Side-chain replacements in a minibinder against a betaproteobacterial glutathione peroxidase

The starting design was a helical, 90-residue minibinder modelled against strands and loops of a glutathione peroxidase from Betaproteobacteria. All structures and binding outcomes described here were computed, and none was measured.

Target sequence: MTDAIARPELPDHLSIDPSSKFFVAAVFEHDIGIRFNGKDRNDVEEYSVSEGWVKVPAGKTLDRKGRPLLIKLKGTVEAYYR

Starting binder sequence: SERRRALEIILYLLENDPESLMNLLFNAKEGYDRIRERYGKKFGEFPSEEEFISEVYQMVDEAGIPNPYSGKLSESELERVMARVRKELQ

Here is the predicted structure of the unmutated complex.
């Protein structure tokens, strides 16, 4: 019974990719929401609040390594725990 | 700049060959390759794949298009994207 986990402050730059240097395992023990230009998005794979961008998949298109092609959208980013 | 160049090409496609741009929204890598093949000589130094695709999606998102991945934009939606691109080029 481990109902409470300390919630670390969400970093300025975060990636869901475990191989990224911006991956922070501790924050993913919680439910993270991303608001982009005032609207919630559920497809964000990486963000930077200070630089003002998110990376999202471009539909089903794959990159050269067979992973989803990510595109960068610039705008106002808010990250929060739900 | 490469971004301005991308916007100029995007506007040209919206005005003259919107089907190619809509195909990029549906199948981004194939769409980019086709556009570069068809228009590469016309525009000289063509933007990179990442920058061009990202800029297309950026303009469509800023125009408020709700489901760009379908690759099917109405005439009014295309006009909204054109207006957004023209504003950015001012």
């Amino acid at each position: 019974m481990t109902d409470a986990i300390a919630r670390p402050e969400l970093p300025d730059h975060l990636s869901i990719d475990p191989s990224s240097k911006f991956f922070v395992a501790a924050v993913f023990e919680h439910d993270i929401g991303i608001r982009f230009n005032g609207k919630d998005r559920n497809d964000v794979e990486e963000y930077s609040v200070s630089e003002g961008w998110v990376k999202v998949p471009a539909g089903k298109t794959l990159d050269r390594k067979g992973r989803p092609l990510l595109i960068k959208l610039k705008g106002t980013v808010e990250a929060y725990y739900r | 700049s490469e971004r301005r160049r991308a916007l100029e090409i995007i506007l040209y496609l919206l005005e003259n060959d919107p089907e190619s741009l809509m195909n990029l929204l549906f199948n981004a890598k194939e769409g980019y390759d086709r556009i570069r093949e068809r228009y590469g000589k016309k525009f000289g130094e063509f933007p990179s794949e990442e920058e061009f695709i990202s800029e297309v999606y950026q303009m469509v998102d800023e125009a408020g298009i709700p489901n760009p991945y379908s690759g099917k934009l109405s005439e009014s939606e295309l006009e909204r994207v054109m207006a957004r691109v023209r504003k950015e080029l001012q």

Binder helix 4 supplied much of the interface. Its Y57 lay against target A58 and I71, its Q58 rested on target L73 and K74 and hydrogen-bonded to the K74 backbone, and its D61 formed a salt bridge with target R41. On helix 3, binder A28 touched target T61 and made a backbone hydrogen bond to it. Binder Y69, in a loop, covered target A58 and G59 and hydrogen-bonded to the backbone of target P57. Each step was compared with the baseline, the best design up to that point.

Step 1. The variant with A to I at position 6 and K to E at position 87 showed essentially unchanged predicted binding. These positions, on helices 1 and 5, had no lasting target contact before or after. Neither replacement was kept.

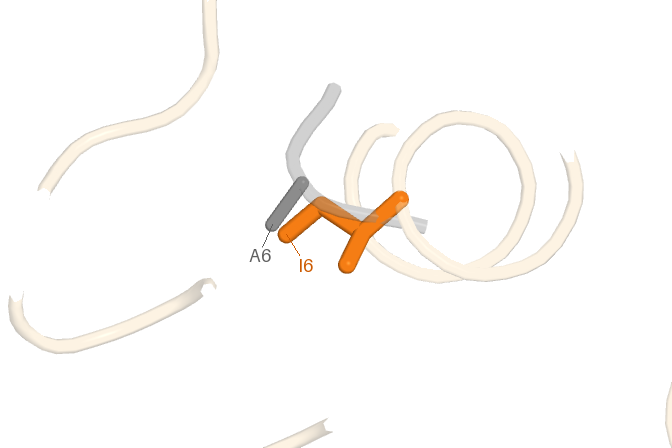
A to I at position 6, with the old side chain gray and the new one orange; target residues, blue in other close-ups, are too distant to appear. In every panel, a dashed line is a polar contact in that particular model; some don't hold up in repeat predictions, and the text doesn't count them.

Step 2. Replacing Q with N at position 58 was expected to weaken binding. Asparagine keeps the amide but is one methylene shorter, and may have fallen short of target L73 and the K74 backbone. The variant could not be placed reliably, and Q58 stayed.

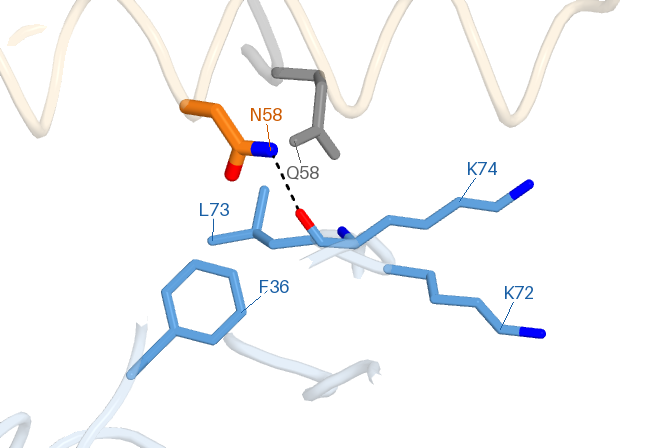
Q to N at position 58, with target F36, K72, L73 and K74.

Step 3. Y to L at position 57 rendered the binder less potent in the prediction. No dependable pose emerged, but the smaller leucine plausibly covered target A58 and I71 less well than the tyrosine had. Y57 was retained.

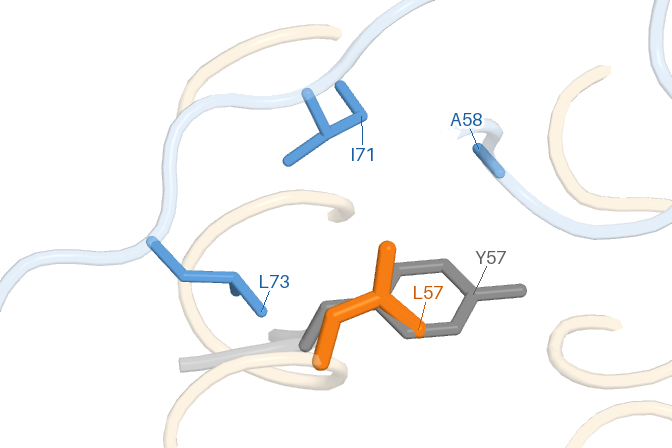
Y to L at position 57, with target A58, I71 and L73.

Step 4. With A to L at position 28 and S to D at position 54, predicted binding deteriorated sharply. Binder A28 had sat against target T61, while S54 on helix 4 had grazed target I71 and K72. Leucine may have crowded the target loop, but the pose was uncertain and the two effects were not separated. The pair was dropped.

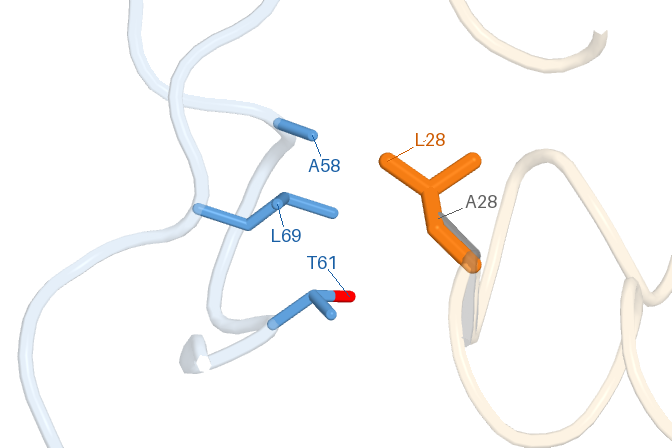
A to L at position 28, overlaid on the baseline pose, with target A58, T61 and L69.

Step 5. The computed outcome of I to Y at position 53 with Q to M at position 58 was a loss of binding. Binder I53, on helix 4, had only brushed target L69 and I71. Added bulk there or removal of the Q58 amide could have been responsible, and no reliable pose distinguished them. The baseline stood.

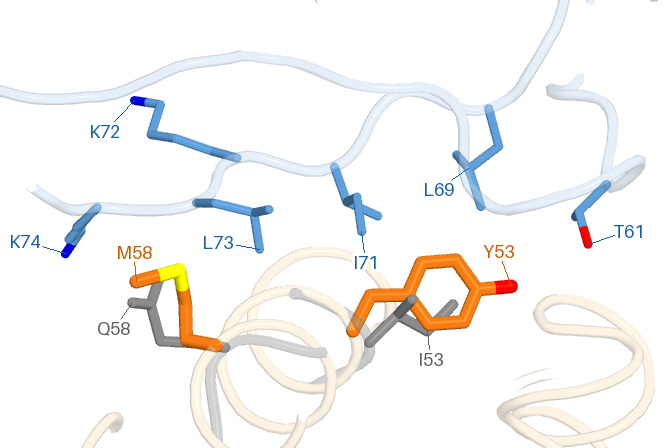
I to Y at position 53 and Q to M at position 58, overlaid on the baseline pose, with target T61, L69 and I71 through K74.

Step 6. S to D at position 54 with D to Y at position 61 was predicted to be neutral for binding. Where serine had made glancing contact, binder D54 met target K72 and hydrogen-bonded to its backbone. Binder Y61 leaned on target L73 in place of the salt bridge to target R41, and binder R3 came near the like-charged target K74. Gains and losses may have cancelled, and the pair was not adopted.

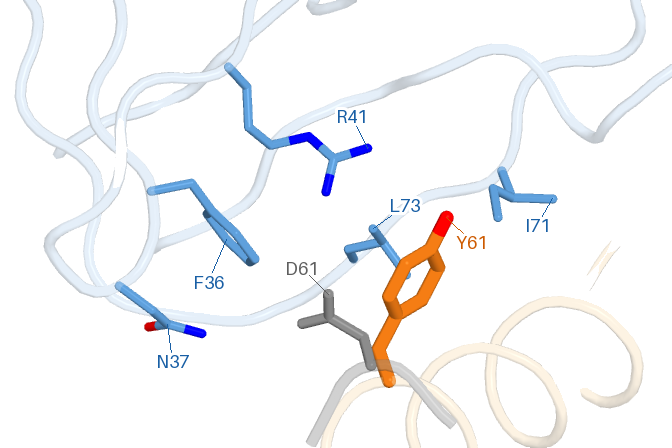
D to Y at position 61, with target F36, N37, R41, I71 and L73.

Step 7. The variant with Q to M at position 58 alone showed poorer predicted binding and was set aside. Its pose was unresolved. Methionine has roughly the reach of glutamine but cannot donate a hydrogen bond to the target K74 backbone. Together with step 2, this suggested that both length and amide mattered.

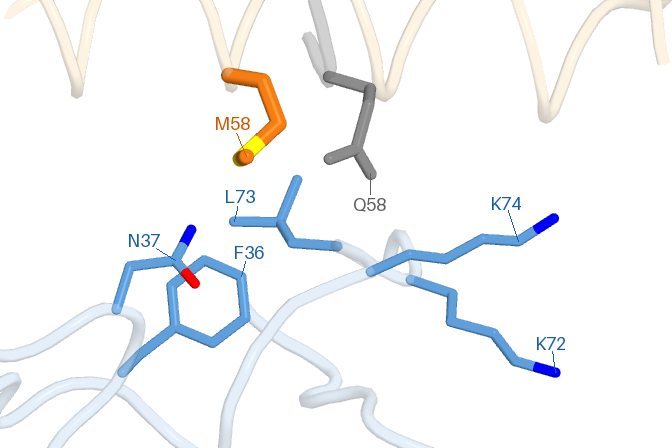
Q to M at position 58, with target F36, N37, K72, L73 and K74.

Step 8. Introducing S to Y at position 54 and D to A at position 61 was expected to make binding weaker. Alanine could not keep the salt bridge to target R41, and tyrosine added bulk near target I71 and K72. Either might have contributed, as no trustworthy pose was obtained. Both were discarded.

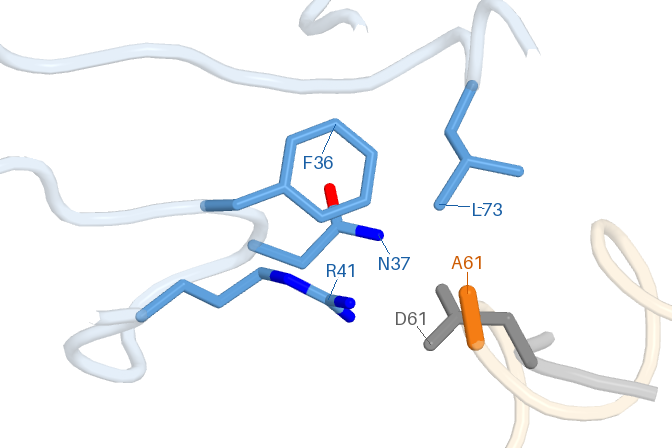
D to A at position 61, with target F36, N37, R41 and L73.

Step 9. Y to R at position 69 left the modelled binder neither more nor less potent. Arginine preserved the hydrogen bond to target P57 and the contact with G59, lost the contact with target A58, and formed a salt bridge with target D43. Elsewhere, binder F26 reached target K60, and binder Y57 hydrogen-bonded to the target G59 backbone. Repulsion between the arginine and target R41 may have offset these gains. Y69 remained.

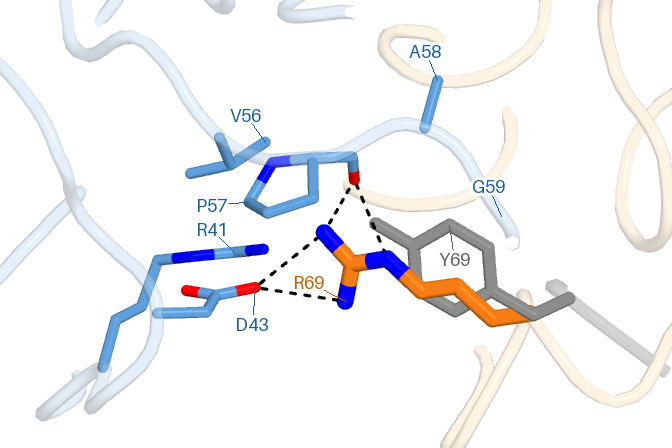
Y to R at position 69, with target R41, D43 and V56 through G59.

Step 10. With N to S at position 27 and K to V at position 29, predicted binding improved greatly, and this variant became the baseline. Loop position 27 skimmed target T61 both before and after. On helix 3, K29 had made only marginal contact with target T61 and L62, whereas V29 settled against target D63 and R64. Binder E49 also gained a salt bridge to R64. Removing a positive charge near that arginine may have let the surfaces close, although neither replacement was tested alone.

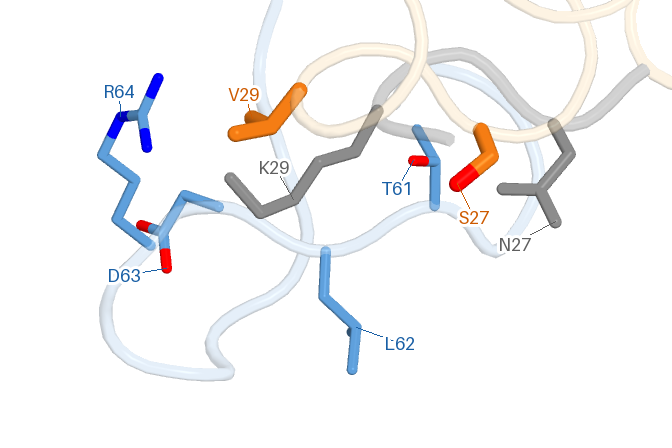
N to S at position 27 and K to V at position 29, with target T61, L62, D63 and R64.

Step 11. The computed outcome of A to P at position 28 was no real change in binding. Proline, which lacks a backbone NH, lost the hydrogen bond to target T61 but nestled against T61 and L69, while binder E49 added packing against target R64. The extra contact may have compensated. A28 was retained.

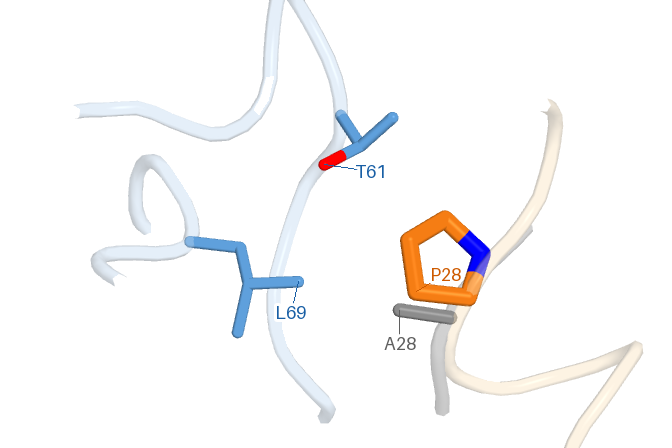
A to P at position 28, with target T61 and L69.

Step 12. F to K at position 26 was predicted to be favorable for binding and entered the baseline. Both residues at this helix 2 position made only slight contact with target T61, so the contacts did not explain the gain.

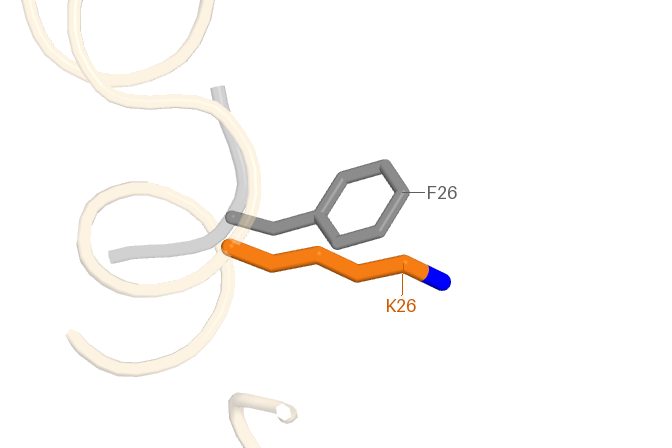
F to K at position 26, with no target residue near enough to be drawn.

Step 13. The variant with S to D at position 54 alone showed better predicted binding and became the baseline. Light contact with target I71 and K72 gave way to a hydrogen bond to the K72 backbone. A negative charge probably also suited this target strand, which carries K72 and K74. The accompanying replacements may have masked this benefit in steps 4 and 6, though the baseline had also changed.

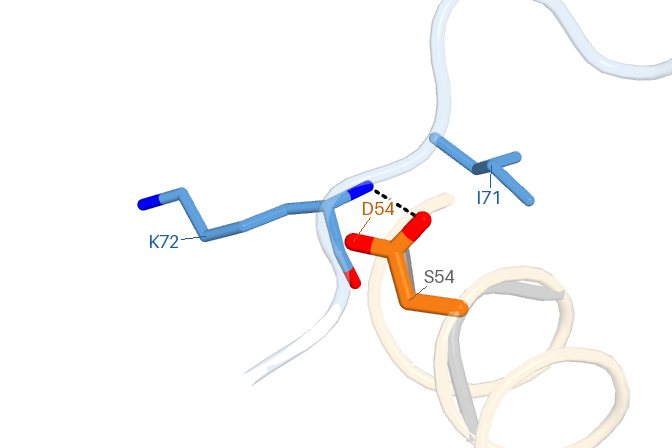
S to D at position 54, with target I71 and K72.

Step 14. Adding E to D at position 49 and Y to F at position 69 was expected to make binding no different. The shorter acid on helix 4 still paired with target R64, and phenylalanine covered target A58 and G59 as tyrosine had. Binder Y69 no longer hydrogen-bonded to target P57 in this baseline, so its hydroxyl appeared dispensable. Neither replacement was carried forward.

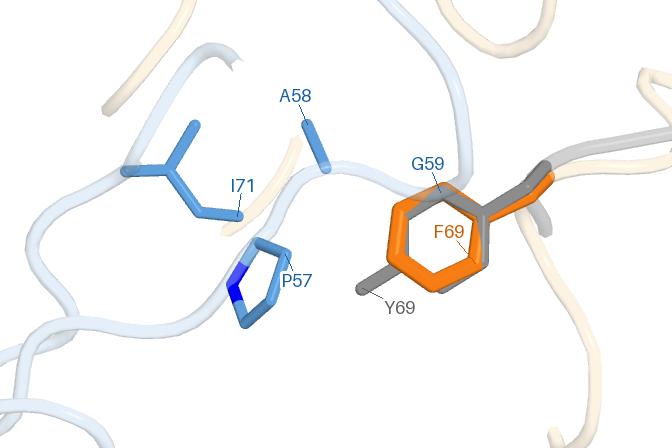
Y to F at position 69, with target P57, A58, G59 and I71.

Step 15. D to Q at position 54 rendered the modelled binder less potent. Glutamine kept the hydrogen bond to the target K72 backbone and even added packing against that residue, which pointed to the lost negative charge as the likely cause. D54 stayed.

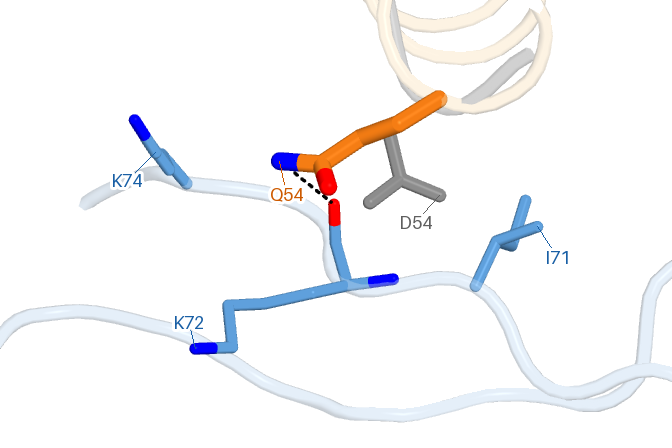
D to Q at position 54, with target I71, K72 and K74.

Step 16. With V to A at position 56 and Y to F at position 57, predicted binding deteriorated severely, and the pair was rejected. Binder V56 had no persistent target contact but may have supported helix 4, while phenylalanine removed the hydroxyl from the ring lying on target A58 and I71. The variant had no reliable pose, and the loss could not be assigned to either replacement.

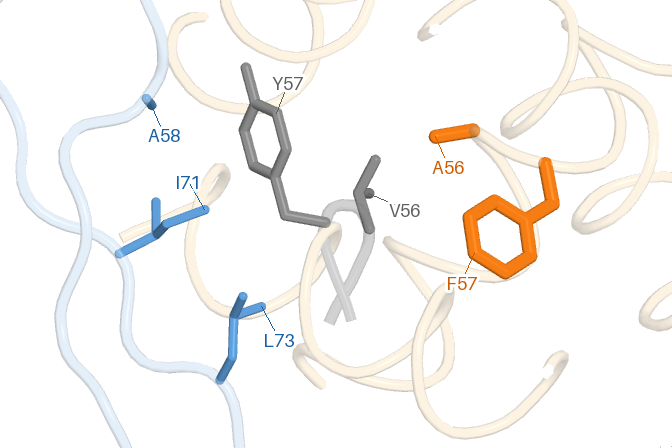
V to A at position 56 and Y to F at position 57, overlaid on the baseline pose, with target A58, I71 and L73.

Step 17. The computed outcome of D to K at position 54 was a large loss of binding. Lysine gave up the backbone hydrogen bond and scarcely reached target K72, and new packing of binder I53 against target L69 did not compensate. Repulsion from the target lysines would fit the larger penalty than that for neutral glutamine. D54 was kept.

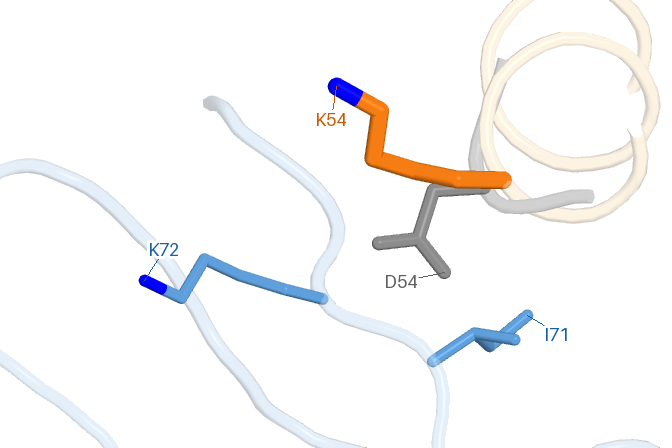
D to K at position 54, with target I71 and K72.

The best design was the baseline from step 13, carrying F to K at position 26, N to S at position 27, K to V at position 29 and S to D at position 54. It was predicted to bind far better than the start, with a confidently modelled interface.

Final binder sequence: SERRRALEIILYLLENDPESLMNLLKSAVEGYDRIRERYGKKFGEFPSEEEFIDEVYQMVDEAGIPNPYSGKLSESELERVMARVRKELQ

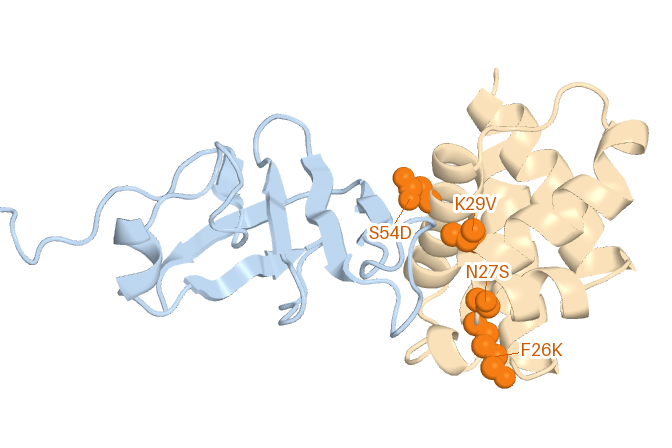
The final complex, with the target pale blue, the binder pale orange and side chains differing from the start as orange spheres.

Overall, the predictions favored a binder whose helix 4 offered tyrosine at position 57 to target A58 and I71, glutamine at 58 to target L73 and K74, and aspartate at 54 to the target K72 backbone. Aspartate at 61 paired with target R41, though its contribution was never isolated. Along the target loop, they favored serine at 27 together with valine at 29, and lysine at 26. In the final model, binder K26 made a backbone hydrogen bond to target T61, and binder D33 and E49 both formed salt bridges with target R64. Proline at 28, a shorter acid at 49, and phenylalanine or arginine at 69 were tolerated without benefit. The predictions disfavored shortening Q58 or removing its amide, leucine at 57, and neutralizing or especially reversing the charge at 54. Leucine at 28, alanine at 56 and phenylalanine at 57 also warranted caution, although each was tested only as part of a pair.